# Fitting a nanobody to a greasy patch with a charged rim

How do you cover a patch of valines and leucines when it is bordered by arginines, lysine and acidic residues? Burying hydrocarbon is favorable, but burying a charge without a partner is costly. Our target, an HTH hxlR-type domain-containing protein from Actinomycetes, poses this problem for a 121-residue nanobody. All structures and binding effects here are computed, with nothing measured experimentally.

Target sequence: MTQREPDAGAILPYCPYFDAATRMLGRRWAATVLRVLVVGPARFSDIAAAIPGMTDKLLSQRLKDLEVEGMVERRVDPGPPVRVDYRLTEKGAALSKVLLALNRWALRWVEPVAH

Starting nanobody: DVQLVESGGGLVQAGGSLRLSCAASGFTLSDYIMYWGRQAPGKGREWVSGIADFLGLTAYASSVKGRFTISRDNAKNTLYLQMNNLKPEDTALYYCARADDGGGFYYASYWGQGTQVTVSS

Modelled complex:
Amino acid sequence: MTQREPDAGAILPYCPYFDAATRMLGRRWAATVLRVLVVGPARFSDIAAAIPGMTDKLLSQRLKDLEVEGMVERRVDPGPPVRVDYRLTEKGAALSKVLLALNRWALRWVEPVAH
Amino acid sequence: DVQLVESGGGLVQAGGSLRLSCAASGFTLSDYIMYWGRQAPGKGREWVSGIADFLGLTAYASSVKGRFTISRDNAKNTLYLQMNNLKPEDTALYYCARADDGGGFYYASYWGQGTQVTVSS
């Protein structure tokens, strides 16, 4: 009995939670924005500067999407001067280990796309 | 057991420098995201800096960027914060923290007891 052919007809159960998570992370730059925030809060401009080719329009949309998903929160510190930064929520912070594992895997196995 | 012990604090004149150390035991420091935080009297905890050099990432609070440098010496299992051009508003108890399971300074489970930094004008 070979493992290759008996498994060809087997279908692993669909998991809507896994599908939803990968769709969220698969939006352009979404996982990269989260990765920037792993080491601490950042201002919008700091996030933009950390990601080559990021536009303000796209970053604004990704941050809004991540806020809606409960992954990121926008914080306003009212002290003088007023400061605005973004940081991971508890939900977003809980994903950090997955992002780190993905990064380690990618460093070994993935070639970045060249232009 | 996980333990973090800070040292290197003290009294310093404005414009001066200090280097803080955080000796880690019970874990390999380079496997984790590490943070420096501080707490001034009557204020909440403030994130200062984070490092995940296995990702090539460091970051700094805007109030300290350009003046503070986070680093680690993996052979000594020790985290550092080089603080230059110190200001009176940098006066605080400084502590290191280790992320558990992932990132997030405000969700760190392991903190040191801290080292006091006092900057006189």

Numbering runs sequentially along each chain rather than following an antibody scheme. Each design mutates the current lead, the best sequence so far.

## Around the valine pair

Consider Y35L/D101E. Relative to the starting nanobody, predicted affinity is lowered. In CDR1, Tyr35 hydrogen-bonds to the backbone of target Val38 and rests on Val39, while Asp101 in CDR3 forms a salt bridge with target Lys97. Leucine lacks the hydroxyl, but the variant cannot be placed reliably, so neither mutation can be singled out.

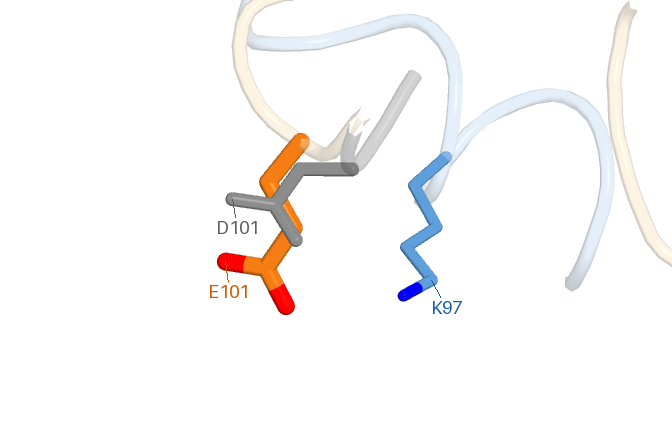
D101E beside target Lys97, with the old side chain gray, the new one orange and target residues blue. Dashes in these pictures mark polar contacts in a single prediction; the text counts only contacts that most of the models share.

When A108Y is introduced, modelled binding holds steady. Ala108 in CDR3 has no lasting contact, whereas tyrosine lies against target Glu90 and hydrogen-bonds to it. Binder Ser62 also gains a bond to target Arg43. These bonds may merely replace ones to water, and the mutation is left behind.

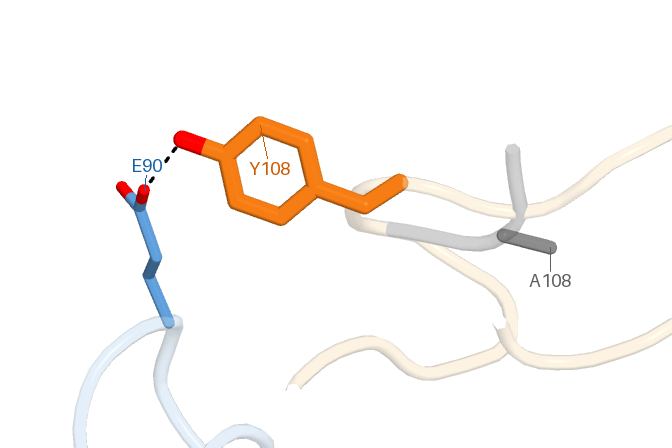
A108Y near target Glu90, with the old binder laid onto the new pose.

With D31P/G50T in place, predicted binding is far weaker. Asp31 in CDR1 only grazes target Arg104, as Gly50 in CDR2 does target Val39. Proline restricts the backbone and threonine needs more room than glycine, but without a dependable model either explanation is a guess.

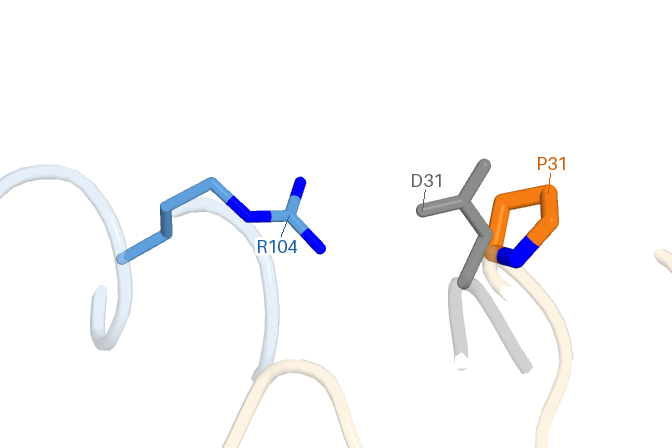
D31P with target Arg104.

For L57Y/Y106L, we'd expect weaker binding than the current lead's. Leu57 in CDR2 sits against target Arg35 and Val39, and Tyr106 in CDR3 against target Arg87. Both contacts may be disturbed, though the variant's placement is too uncertain to tell.

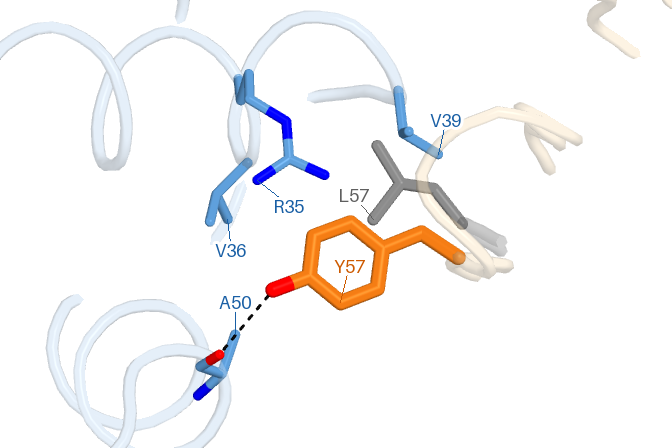
L57Y among target Arg35, Val36, Val39 and Ala50.

Consider G50I alone. Computed affinity drops sharply, and no trustworthy pose emerges. Both branched replacements for Gly50 accompany large losses, suggesting little room for a side chain here, next to target Val39.

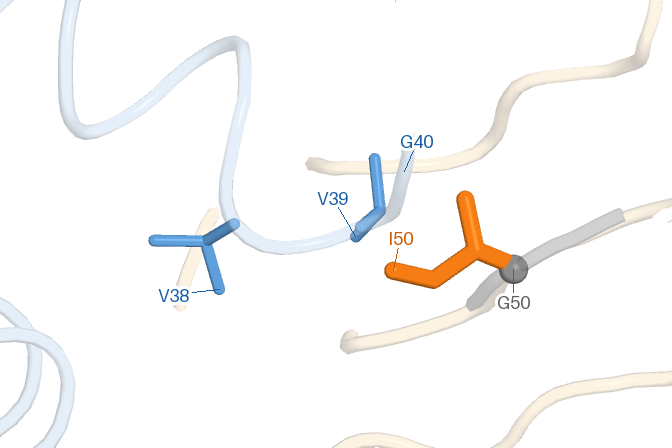
G50I laid onto the earlier pose, near target Val38, Val39 and Gly40.

## CDR3 and the charged rim

When F54V/Y106D is introduced, predicted binding improves, and this becomes the current lead. Val54 in CDR2 keeps phenylalanine's contacts with target Leu100 and Arg104. Asp106 turns packing against target Arg87 into a salt bridge, despite the like charge of target Glu73 nearby. Charge pairing is a plausible gain, though this design cannot separate the two mutations.

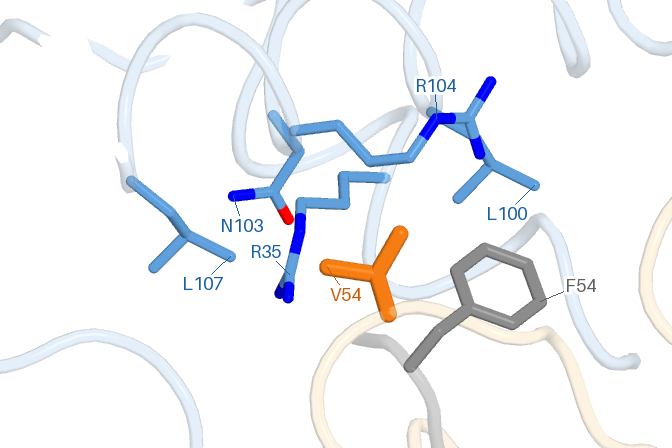
F54V near target Leu100, Asn103 and Arg104.

With G103A/Y107F in place, modelled binding is weaker. Gly103 shares a backbone hydrogen bond with target Ala93, which alanine only brushes. Tyr107 lies across target Thr89, Glu90 and Ala93 and bonds to the Glu90 backbone, while phenylalanine holds no stable contact. The hydroxyl may anchor the ring, but either mutation could shift the loop.

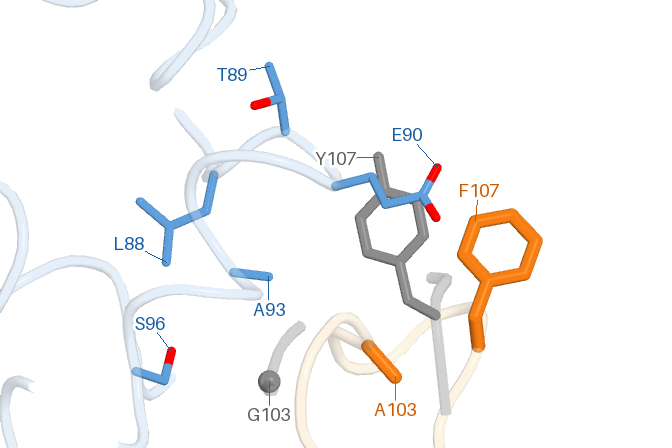
G103A/Y107F facing target Thr89, Glu90 and Ala93.

For F105W, we'd expect stronger binding, so the mutation joins the current lead. Phe105 makes no persistent contact, whereas the larger tryptophan just reaches target Pro41 and Arg87. Indole rings suit proline and arginine surfaces, although such light contact explains the gain only partly.

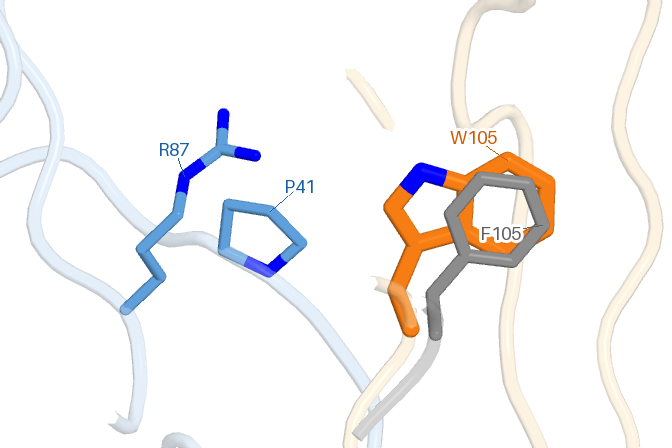
F105W with target Pro41 and Arg87.

## The hydrophobic patch and its edges

Consider Y32F. Predicted affinity is neither raised nor lowered. Neither ring at this CDR1 position engages the target steadily, so the hydroxyl seems to matter little. The current lead keeps tyrosine.

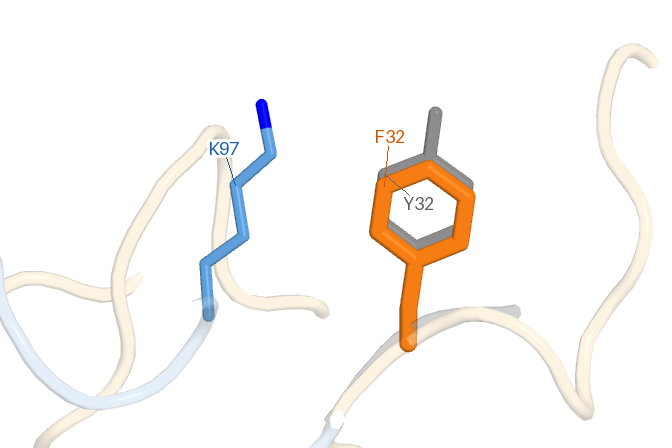
Y32F with target Lys97.

When I33L/D106N is introduced, computed binding declines steeply. Ile33 in CDR1 touches target Val38, Val39 and Leu100, but leucine, branching farther from the backbone, misses Val39. Asp106, which now pairs with both target Arg75 and Arg87, loses those salt bridges on becoming neutral asparagine. Shape and charge could both contribute.

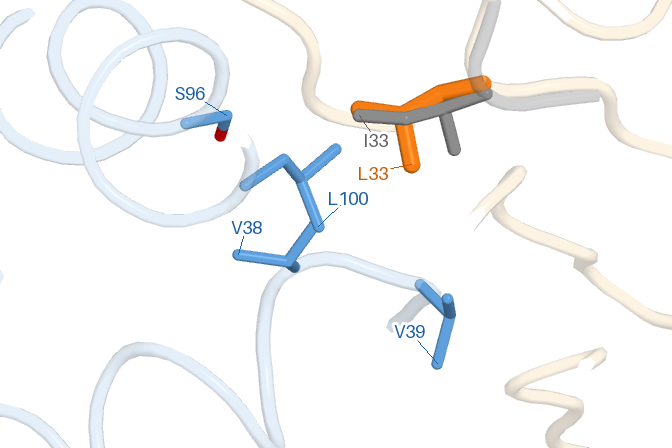
I33L among target Val38, Val39, Ser96 and Leu100.

With V54F/G104A in place, predicted binding is weaker. Phe54 presses on target Arg104, which Val54 now only skims. In CDR3, Gly104 lightly touches target Val38, Ala93 and Ser96, whereas alanine settles against Leu88 and Ala93. Meanwhile, the binder's framework Trp47 loses its packing on target Val39, so local gains may come at the center's expense.

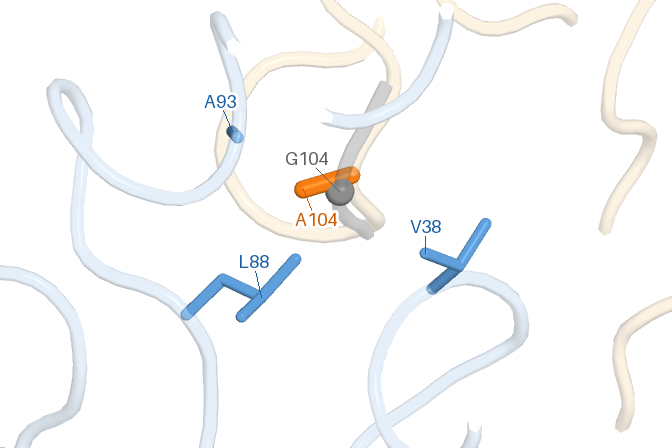
G104A near target Val38, Leu88 and Ala93.

For V54F alone, we'd expect binding on par with the current lead's, and valine stays. The ring adds packing on target Leu100 and Arg104, and binder Asp101 and Gly104 gain contacts, without net benefit. This points to G104A as the likely liability in the previous design, and to Y106D as the source of the earlier gain.

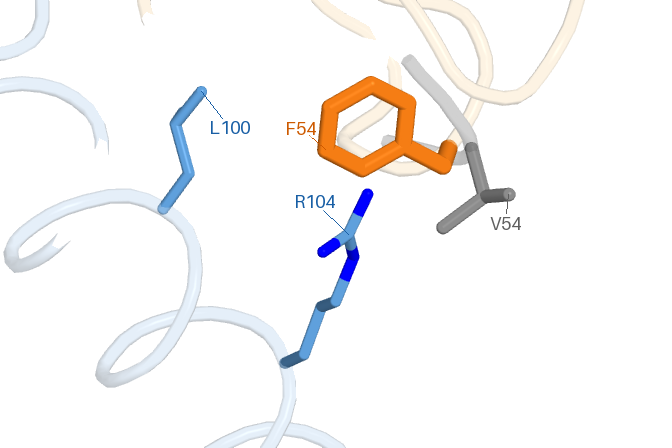
V54F beside target Leu100 and Arg104.

Consider I33V/I51L. Predicted affinity is raised, and both mutations are carried forward. Val33 retains target Val38, Val39 and Leu100, while Leu51 in CDR2 grazes Val39 just as isoleucine does. The changes lie elsewhere: binder Asp31 and Val54 gain backbone hydrogen bonds with target Arg104 and Asn103, respectively, and Val54 packs against target Leu100. Perhaps the loops seat better, through either mutation or both.

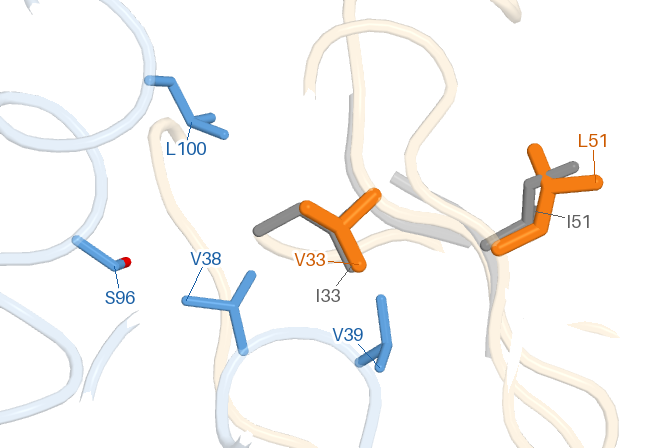
I33V/I51L with target Val38, Val39, Ser96 and Leu100.

When A52S/A108Y is introduced, modelled binding falls a long way. Ala52 in CDR2 brushes target Val39, serine also brushes Leu100, and Tyr108 finds no steady partner. Binder Asp53 gains packing on target Leu100 and a salt bridge with Arg104. However, binder Asp31 loses its backbone bond and Val33 comes off both target valines, apparently a poor trade.

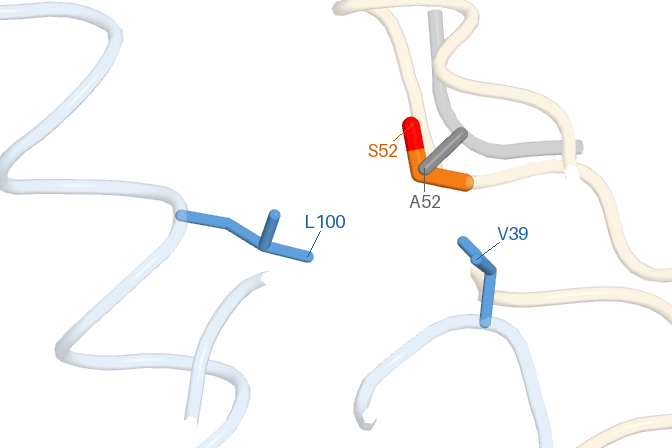
A52S near target Val39 and Leu100.

With A52S/G104S in place, predicted binding is again far weaker. Ser104 rests on target Ala93, giving up the backbone hydrogen bond that glycine now makes with Val38. Binder Asp53 and Asp31 repeat their exchange, and both Val33 and Trp47 lose packing on target Val39. The recurring pattern casts suspicion on the shared A52S.

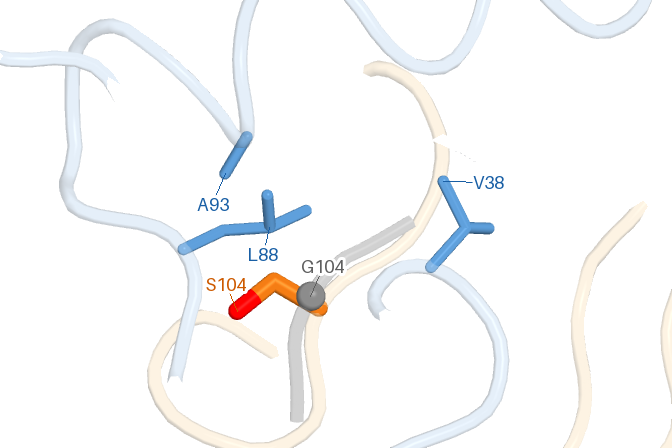
G104S near target Val38, Leu88 and Ala93.

## CDR3 along the Glu90 helix

For Y107M, we'd expect much weaker binding. Methionine scarcely reaches target Glu90, losing tyrosine's broad contact and hydrogen bond. Binder Gly103 and Gly104 also lose their bonds to target Ser96 and Val38, and Trp105 its packing on target Pro41. Tyr107 therefore seems to position much of CDR3.

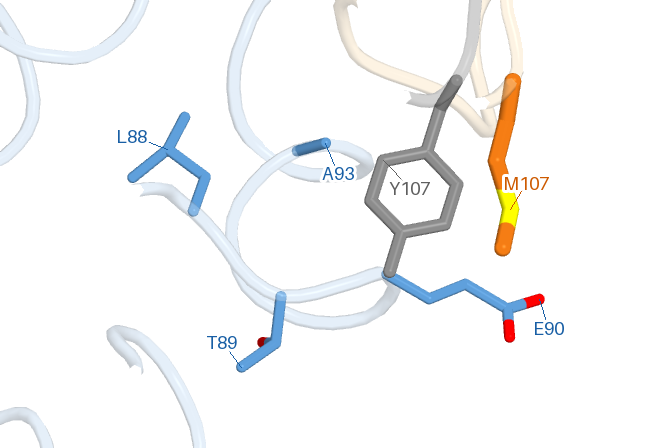
Y107M facing target Leu88, Thr89, Glu90 and Ala93.

Consider G102N/Y107V. Computed affinity is greatly lowered. Gly102 only skims the target helix, while asparagine gains packing and a backbone hydrogen bond at target Ala94. Val107, however, keeps only packing on target Glu90, and the same neighboring contacts vanish as with methionine, consistent with a lost anchor.

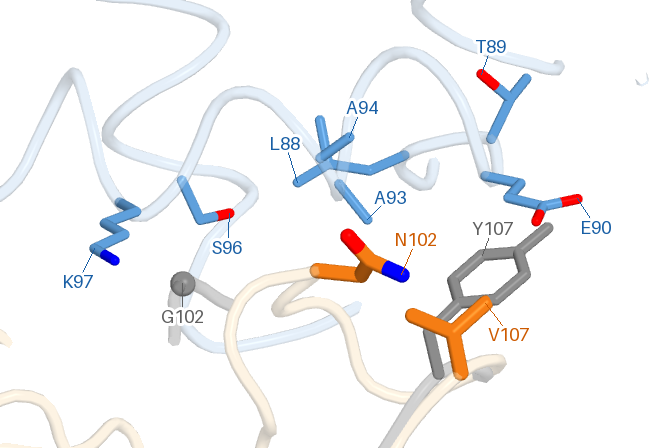
G102N/Y107V along target Glu90, Ala93, Ala94 and Lys97.

When G104S/A108Y is introduced, predicted binding is about the same, and the current lead stands. The bond from position 104 to target Val38 goes, along with Trp105's packing on target Pro41 and Asp106's bridge to target Arg75. In apparent compensation, Tyr108 bonds to target Glu90, and binder Asp101 and Gly102 make backbone bonds with target Lys97 and Ala94. Since this pair is tolerated, A52S looks still more like the cause of the large losses when paired with either.

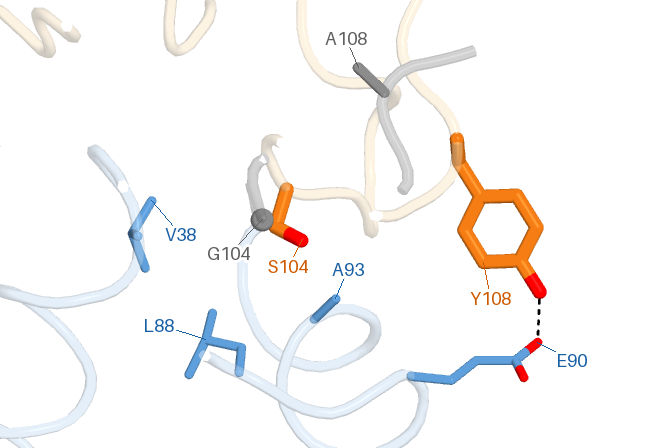
G104S/A108Y with target Val38, Leu88, Glu90 and Ala93.

## The whole interface

The best design carries I33V/I51L/F54V/F105W/Y106D. It is predicted to bind far better than the start, with moderate confidence in the modelled interface.

Final nanobody: DVQLVESGGGLVQAGGSLRLSCAASGFTLSDYVMYWGRQAPGKGREWVSGLADVLGLTAYASSVKGRFTISRDNAKNTLYLQMNNLKPEDTALYYCARADDGGGWDYASYWGQGTQVTVSS

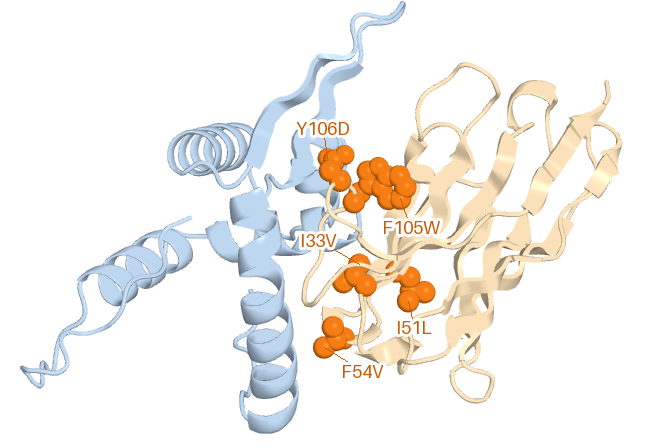
The final complex, with the target pale blue, the binder pale orange and mutated side chains as orange spheres.

At the center, the predictions favor a close hydrophobic fit over target Val38, Val39 and Leu100. Binder Val33, Leu55, Leu57 and Ala59 supply aliphatic surface, while Tyr35 and Trp47 combine packing with hydrogen bonds to the target backbone. Position 54 accepts valine or phenylalanine, and Val33 is favored together with Leu51.

At the rim, they favor complementary charge, especially Asp106 against target Arg75 and Arg87. Binder Asp31, Asp101 and Lys65 likewise pair with target Arg104, Lys97 and Asp46. CDR3 does best with tryptophan at 105 and tyrosine at 107.

They disfavor branched residues at binder position 50 and replacing Tyr107, and probably serine at 52 and alanine at 104, though neither is tested alone. Above all, they argue against gaining contacts at the edge by loosening the fit around target Val39.